# Mutating a nanobody against a DUF4160 domain-containing protein

The target is a bacterial DUF4160 domain-containing protein: MPKISEFFGIRIFMYWNDHNPPHFHAEYNDLKALISIQDGVVIEGMLPNRQLKLVLAWCEIHKSELMENWLIAEQHGEIHKIKPLQ

The starting nanobody, numbered sequentially along its chain: QVQLVESGGGMVQPGGSLRLSCAASGFTDGIYMMSWVRRAPGKGPEWVSDILVQYGLTYYADSVKGRFTISRDNAKNTLYLQMNSLKPEDTALYYCVKDDLSSEDSEESWGQGTQVTVSS

Folding the sequences together gives this model.
């Protein structure tokens, strides 16, 4: 399970393969959420409000890189790390 | 402690413009969302616009998009809301809000508000 970023206690993962829409996983403590890359919304799960705002902002900033990683993952390529919020 | 002071409100005719200011102080390290929120007479708070300070990302409610512009002067630590093409429904008390998204224990900070009245 490749971790592609980490910031403020939030861990970001992207898996090889596939269910649409394009998304990534965010984890904070025991909470997990799936985030739609293109829509910038929670598809499944939940995060606390403050952490969700950080994740959605990070998603917007890195949307092109996230979509590139998604396409790489669909081709079973090596997913790249993305710069964290600082 | 309370570090947000709004100004620039007033009375204006429909179609007119105003620029609101929010003087902010006490920024520390972190990622901040700054916002304008308004409260019309007899109604609850309505979100107007956000800016993610460190990255300059801006967001607008549909009701104000294309008419209002949020911006910030980093040198002066001042948040602005340029309001053009004002309508009577924009009449409200406008609050400046600061939220430190990088701190688990932080609470939103609110200013006292500045009144905007749009009428003939």
């Amino acid at each position: 399970m490749p971790k592609i970023s980490e910031f403020f206690g939030i861990r970001i993962f992207m898996y090889w393969n596939d269910h649409n829409p394009p998304h990534f996983h965010a984890e904070y403590n025991d909470l997990k959420a799936l985030i739609s890359i293109q829509d910038g919304v929670v598809i499944e799960g939940m995060l606390p409000n403050r952490q969700l705002k950080l994740v959605l902002a990070w998603c917007e900033i890195h949307k092109s890189e996230l979509m590139e990683n998604w396409l790489i993952a669909e081709q079973h390529g090596e997913i790249h790390k993305i710069k964290p919020l600082q | 402690q309370v570090q947000l002071v709004e100004s620039g409100g007033g009375m204006v005719q429909p179609g007119g413009s105003l620029r609101l200011s929010c003087a902010a102080s006490g920024f520390t390290d972190g990622i901040y969302m700054m916002s304008w929120v308004r409260r019309a007479p007899g109604k609850g708070p309505e979100w107007v616009s956000d800016i993610l300070v460190q990255y300059g990302l801006t967001y607008y409610a549909d009701s104000v998009k294309g008419r209002f512009t949020i911006s910030r002067d980093n040198a002066k630590n001042t948040l602005y809301l340029q309001m053009n093409s004002l309508k009577p429904e924009d009449t409200a008390l406008y609050y400046c809000v600061k939220d430190d998204l990088s701190s688990e224990d932080s609470e939103e900070s609110w200013g006292q508000g500045t009144q905007v009245t749009v009428s003939s």

All structures and binding outcomes here are computed predictions, not measurements.

## L57→F, S103→K, E104→P

Problem: Rate L57→F in the binder's CDR2, with S103→K and E104→P in CDR3, as a modification to binding.

Solution: Neutral, by prediction. Neither version settles into a reliable placement on the target, so there are no contacts to explain the result. The starting design remains the current lead.

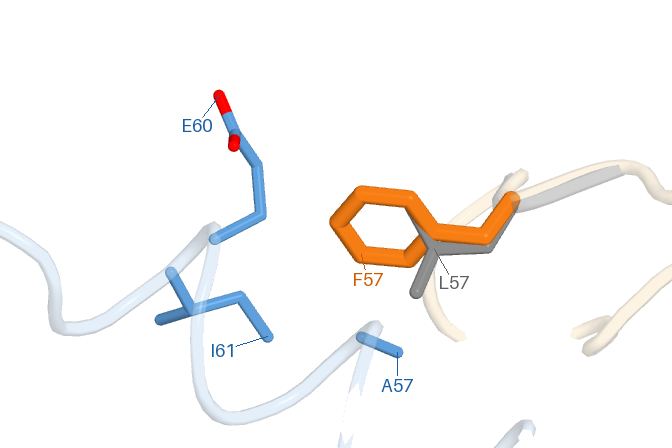
L57→F beside target A57, E60 and I61, with the old binder laid onto the new pose (old side chain gray, new orange, target residues blue). Each close-up shows one of several predicted models, with close polar atoms joined by dashes; some don't hold up in repeat predictions, and the text doesn't count them.

## I31→L, M33→F, L57→F

Problem: Predict how I31→L and M33→F in CDR1, with L57→F in CDR2, affect complex formation.

Solution: Complex formation is predicted to be strongly favoured, and this variant becomes the current lead. A definite binding mode emerges. Binder L31 rests against target F8 and L85, binder F33 against target K53 and L54, and binder F57 across target A57, E60 and I61. These nonpolar side chains plausibly suit a largely hydrophobic patch of helix and loop, though none can be credited alone.

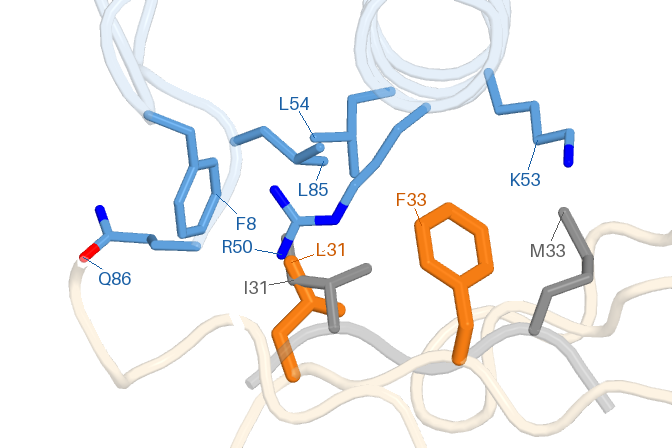
I31→L and M33→F with target F8, R50, K53, L54, L85 and Q86.

## Q54→Y, L101→Q, S106→W

Problem: What's the verdict on Q54→Y in CDR2, with L101→Q and S106→W in CDR3?

Solution: Unfavourable, with weaker predicted binding. Binder position 54 only grazes target Q86, before and after, while binder W106 meets target R50 more fully than serine does. Binder L101 sits against target L54, but glutamine merely brushes target F8, R50 and L54. Losing that nonpolar contact may outweigh the tryptophan's gain. The lead stands.

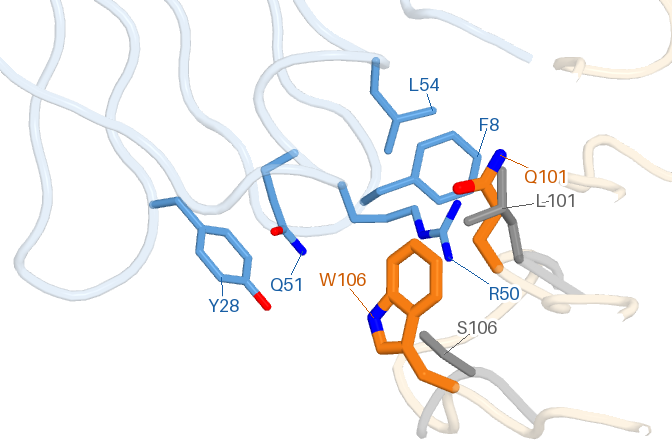
L101→Q and S106→W with target F8, Y28, R50, Q51 and L54.

## D50→E, L52→Y, Y59→D

Problem: Sort the CDR2 variant D50→E, L52→Y, Y59→D into one of three bins: stronger binder, weaker binder, or no change.

Solution: A much weaker binder in the prediction, so it is dropped. In the lead, binder D50 forms a salt bridge with target K53, binder Y59 hydrogen-bonds to that lysine's backbone, and binder L52 contacts target L54. The variant has no dependable pose. A longer acid, a bulkier residue at 52 or the missing Y59 ring could each be responsible.

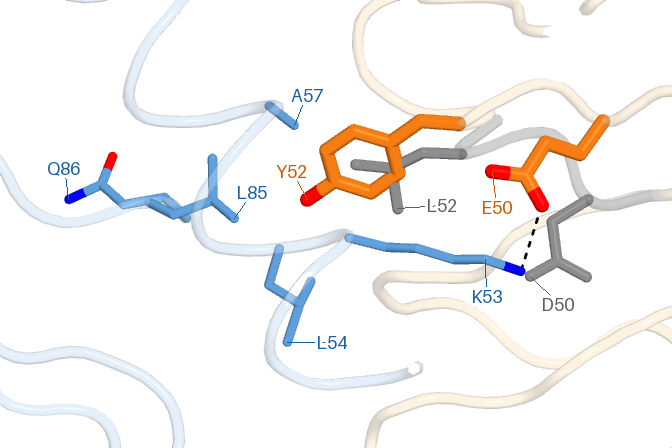
L52→Y and D50→E with target K53, L54, A57, L85 and Q86.

## F57→V

Problem: Predict the consequence of F57→V in CDR2 for target engagement.

Solution: Much weaker engagement is expected. The binder's phenylalanine spans target A57, E60 and I61, whereas valine reaches only A57. Binder W47 also loses target K53, and binder L52 loses target L54. A new hydrogen bond from binder Y59 to the target A57 backbone does not compensate. The ring's reach along the helix seems to seat its neighbours too, and F57 stays.

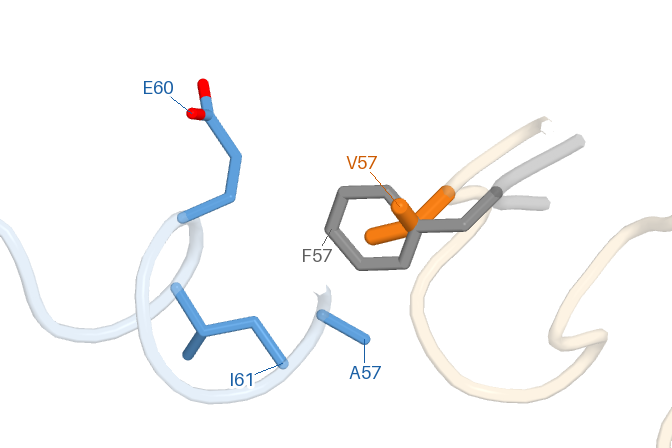
F57→V with target A57, E60 and I61.

## Y55→R, Y59→L, D99→L

Problem: With Y55→R and Y59→L in CDR2 and D99→L in CDR3, does the binder hold the target as well as before?

Solution: No, it is predicted to hold far less well, and its placement becomes uncertain. In the lead, which is kept, binder Y55 lies against target I61 and L85. Binder Y55 and Y59 hydrogen-bond to the target backbone at Q86 and K53 respectively, and binder D99 pairs with target R50. Removing both rings and the charge probably strips away too much support.

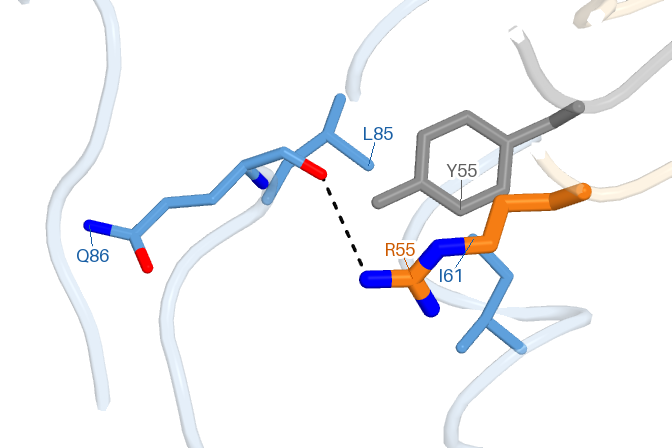
Y55→R with target I61, L85 and Q86.

## Q54→Y, Y55→N, D99→W

Problem: Rate Q54→Y and Y55→N in CDR2, with D99→W in CDR3, as a modification to binding.

Solution: Very harmful, by prediction, with no trustworthy pose left. Binder Q54 has only a glancing contact with target Q86 to lose. Asparagine, however, is probably too small and polar to cover target I61 and L85, and tryptophan cannot keep the salt bridge to target R50. The lead is unchanged.

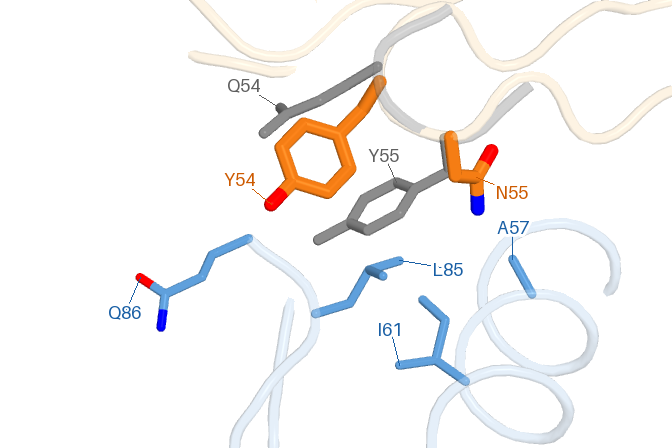
Y55→N and Q54→Y laid onto the earlier design's pose, with target A57, I61, L85 and Q86.

## F57→W, Y59→R, D99→S

Problem: Predict how F57→W and Y59→R in CDR2, with D99→S in CDR3, affect complex formation.

Solution: Complex formation is predicted to be strongly disfavoured, and no clear binding mode survives. Tryptophan may crowd the target helix at A57, E60 and I61. Arginine puts positive charge where tyrosine meets target K53, and serine removes the acid facing target R50. The causes cannot be separated, and all three mutations are discarded.

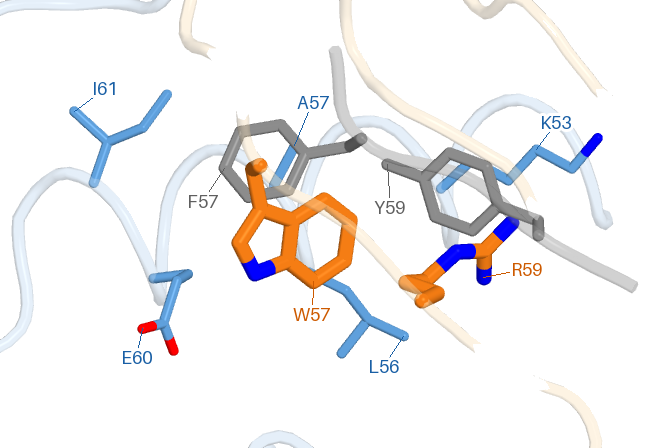
F57→W and Y59→R with target K53, L56, A57, E60 and I61.

## L52→T

Problem: What's the verdict on L52→T in CDR2?

Solution: Unfavourable, with far weaker predicted binding. Binder L52 nestles against target L54, and this mutation alone leaves the complex without a reliable arrangement. Shorter, polar and branched near the backbone, threonine probably cannot reproduce the fit between the leucines. L52 stays.

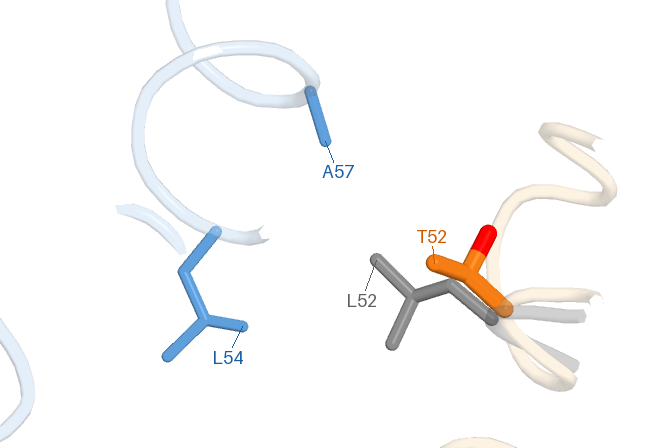
L52→T with target L54 and A57.

## L52→V, Y59→H, L101→F

Problem: Sort L52→V and Y59→H in CDR2, with L101→F in CDR3: stronger binder, weaker binder, or no change?

Solution: A much weaker binder is predicted, with no settled pose, so the lead stands. Binder L52 and L101 both touch target L54 in the lead, and shrinking one while enlarging the other may spoil that fit despite keeping both nonpolar. Histidine may also fall short of the target K53 backbone, which tyrosine reaches.

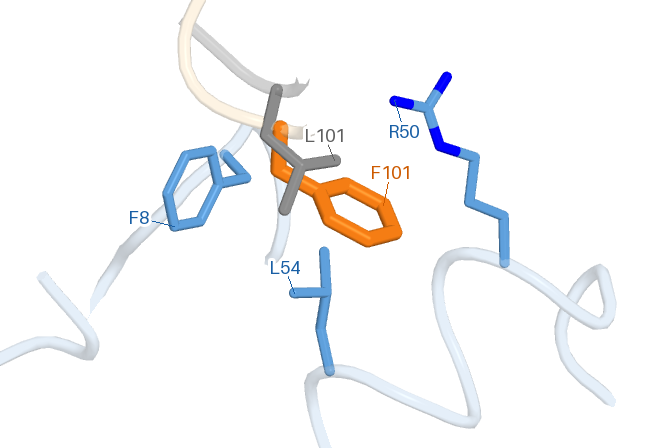
L101→F with target F8, R50 and L54.

## S106→Q

Problem: Predict the consequence of S106→Q in CDR3 for target engagement.

Solution: Essentially no change in engagement is expected. Binder S106 only skims target R50, and glutamine makes no lasting contact, so the serine's touch seems to matter little. The mutation is not carried forward.

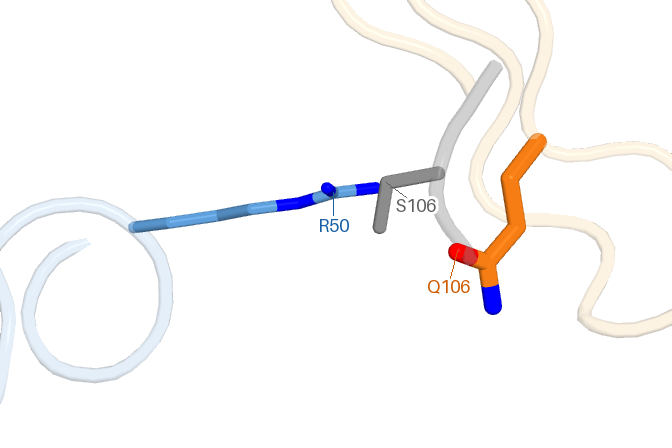
S106→Q with target R50.

## Q54→K

Problem: Does the CDR2 variant Q54→K hold the target as well as before?

Solution: Yes, and it is predicted to hold better. Where the binder's glutamine just grazes target Q86, lysine lies against it and hydrogen-bonds to its backbone. Lysine's longer reach probably helps, and because Q86 ends the modelled chain, its positive charge may also suit the terminal carboxylate. This variant becomes the current lead.

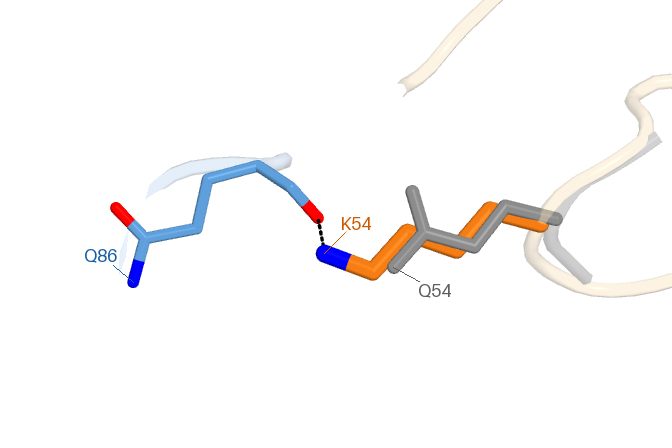
Q54→K with target Q86.

## K54→L, L101→Y, S103→E

Problem: Rate K54→L in CDR2, with L101→Y and S103→E in CDR3, as a modification to binding.

Solution: Very harmful, according to the prediction. Leucine at binder position 54 loses the hydrogen bond to target Q86 and scarcely reaches it. Binder Y101 keeps the contacts with target F8 and L54 and adds a hydrogen bond to target R50, which binder F33 now touches too. Binder position 103 stays clear of the target. The added contacts do not rescue the variant, perhaps because the lysine matters more, and the lead is retained.

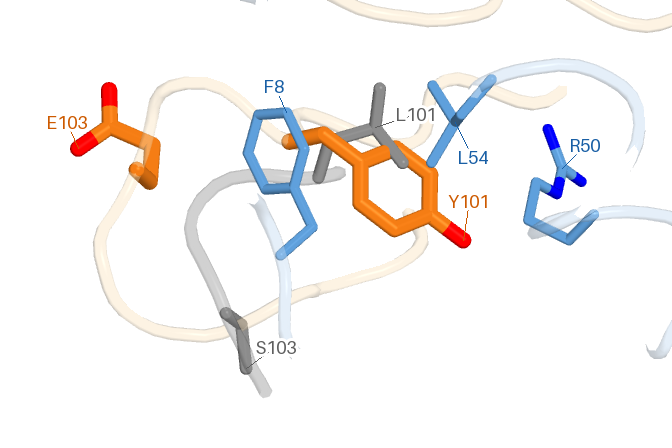
L101→Y and S103→E with target F8, R50 and L54.

## F33→Q, D50→Q, D99→E

Problem: Predict how F33→Q in CDR1, D50→Q in CDR2 and D99→E in CDR3 affect complex formation.

Solution: Complex formation is predicted to be heavily disfavoured, and the binder no longer docks convincingly. The glutamines remove the ring lying on target K53 and L54 and the charge paired with K53, while glutamate lengthens the acid facing target R50. Losing both kinds of partner for that lysine is a plausible cause. The lead stands.

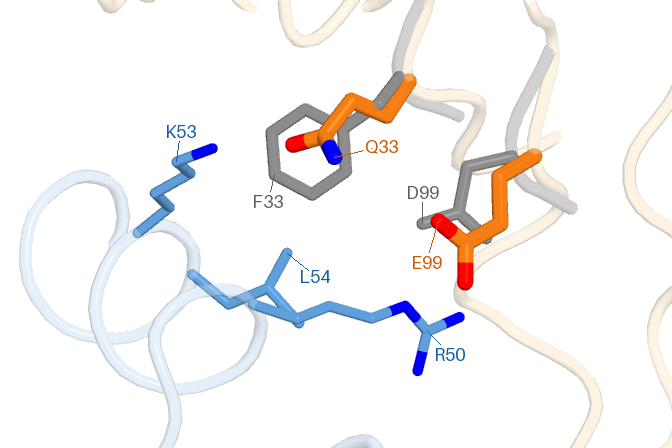
F33→Q and D99→E laid onto the earlier design's pose, with target R50, K53 and L54.

## M34→E

Problem: What's the verdict on M34→E in CDR1?

Solution: Unfavourable, with weaker computed binding, so it is not kept. Neither residue makes steady contact with the target, leaving the result unexplained by the interface. This position usually points into a nanobody's core, where a charge could unsettle the loop carrying binder L31 and F33.

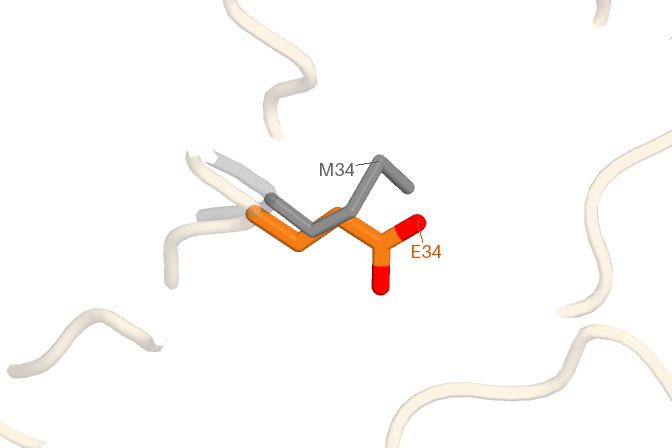
M34→E, with no target residue close enough to draw.

## Y55→F, D99→E, L101→N

Problem: Sort Y55→F in CDR2, with D99→E and L101→N in CDR3: stronger binder, weaker binder, or no change?

Solution: A far weaker binder, as modelled. Binder F55 still covers target I61 and L85 but loses the hydrogen bond to the Q86 backbone. Binder E99 preserves the salt bridge with target R50. Binder N101 gives up target L54 and only brushes F8. The missing hydroxyl and the lost nonpolar contact are the likelier causes. The lead is unchanged.

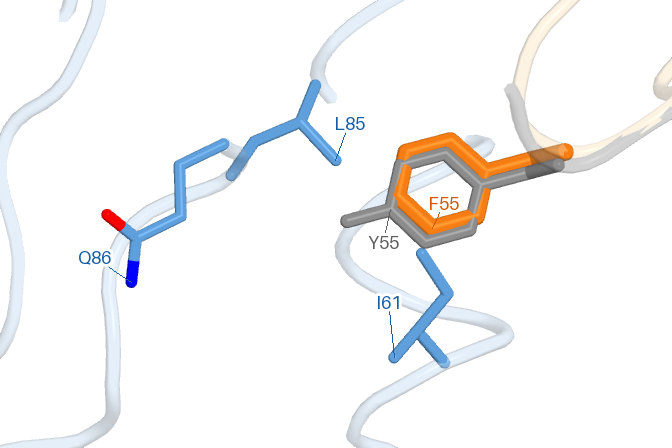
Y55→F with target I61, L85 and Q86.

## E104→G

Problem: Predict the consequence of E104→G in CDR3 for target engagement.

Solution: Engagement is expected to stay about the same. Neither glutamate nor glycine touches the target consistently, which suggests that this charge contributes little. The lead keeps E104.

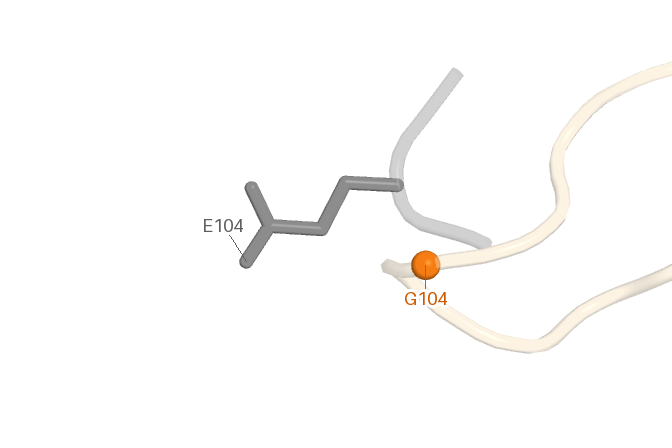
E104→G, with the old binder laid onto the new pose and no target residue near enough to draw.

## M34→L, L101→V, S102→D

Problem: With M34→L in CDR1 and L101→V and S102→D in CDR3, does the binder hold the target as well as before?

Solution: Yes, and even better by prediction, making this variant the current lead. Binder V101 keeps the nonpolar contacts with target F8 and L54. Binder D102 now leans on target F8, where serine has no steady contact, although binder W47 loses its contact with target K53. Binder L34 remains off the interface and presumably suits the core. The wider coverage of F8 may help, but no mutation is isolated.

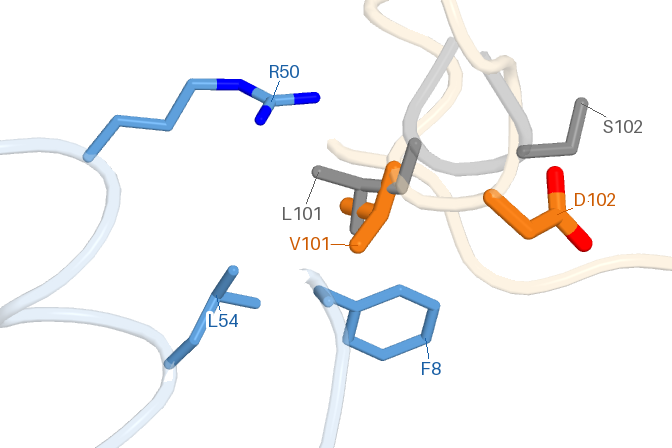
L101→V and S102→D with target F8, R50 and L54.

## D105→P

Problem: Rate D105→P in CDR3 as a modification to binding.

Solution: Neutral, as predicted. Neither residue has a persistent target contact, and the loop apparently tolerates proline's rigidity without benefiting from it. The lead keeps D105.

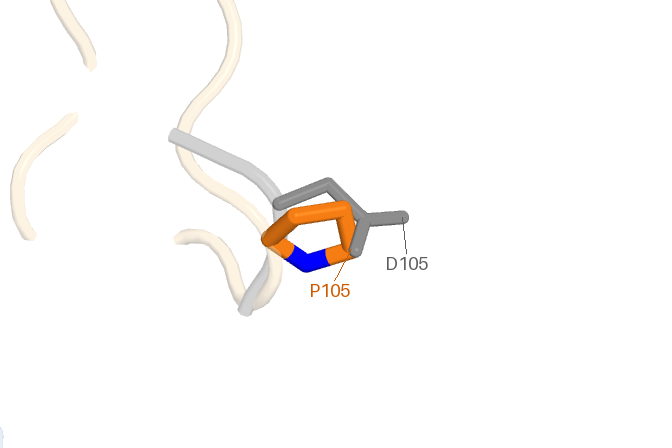
D105→P, with no target residue within drawing range.

## The resulting design

The best design carries I31→L, M33→F, M34→L, Q54→K, L57→F, L101→V and S102→D. Its interface is confidently modelled, and it is predicted to bind far better than the starting nanobody.

Its sequence: QVQLVESGGGMVQPGGSLRLSCAASGFTDGLYFLSWVRRAPGKGPEWVSDILVKYGFTYYADSVKGRFTISRDNAKNTLYLQMNSLKPEDTALYYCVKDDVDSEDSEESWGQGTQVTVSS

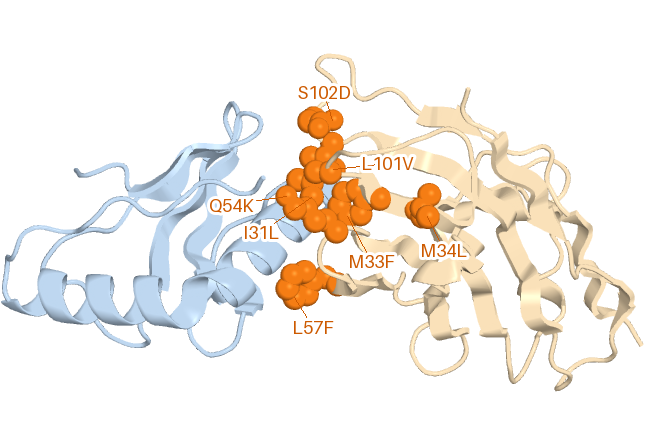
The whole final complex, with the target pale blue, the binder pale orange and side chains that differ from the start as orange spheres.

## What this target wants from a binder

The predictions favour well-fitted nonpolar side chains over the target's helical face and nearby loops. Binder F33, L52 and V101 gather around target L54, binder L31 covers target F8 and L85, and binder F57 spans target A57, E60 and I61. Single mutations give the clearest support for leucine at 52 and phenylalanine at 57.

Around this patch, they favour acids at binder 50 and 99, facing target K53 and R50 respectively, and hydrogen-bond donors that reach the target backbone: binder K54 and Y55 at Q86, and binder Y59 at K53. Of these, only K54 is tested alone. In the final model, the backbone of binder D100 also bonds to target R50, and binder D102 touches target F8.

The predictions argue against shrinking binder 57 to valine, putting threonine at 52 or placing an acid at 34. Variants that replace Y55, Y59, D50 or D99, or put a polar or aromatic residue at 101, also fare worse, though always alongside other mutations. The single changes tried at binder 104 to 106 make little predicted difference.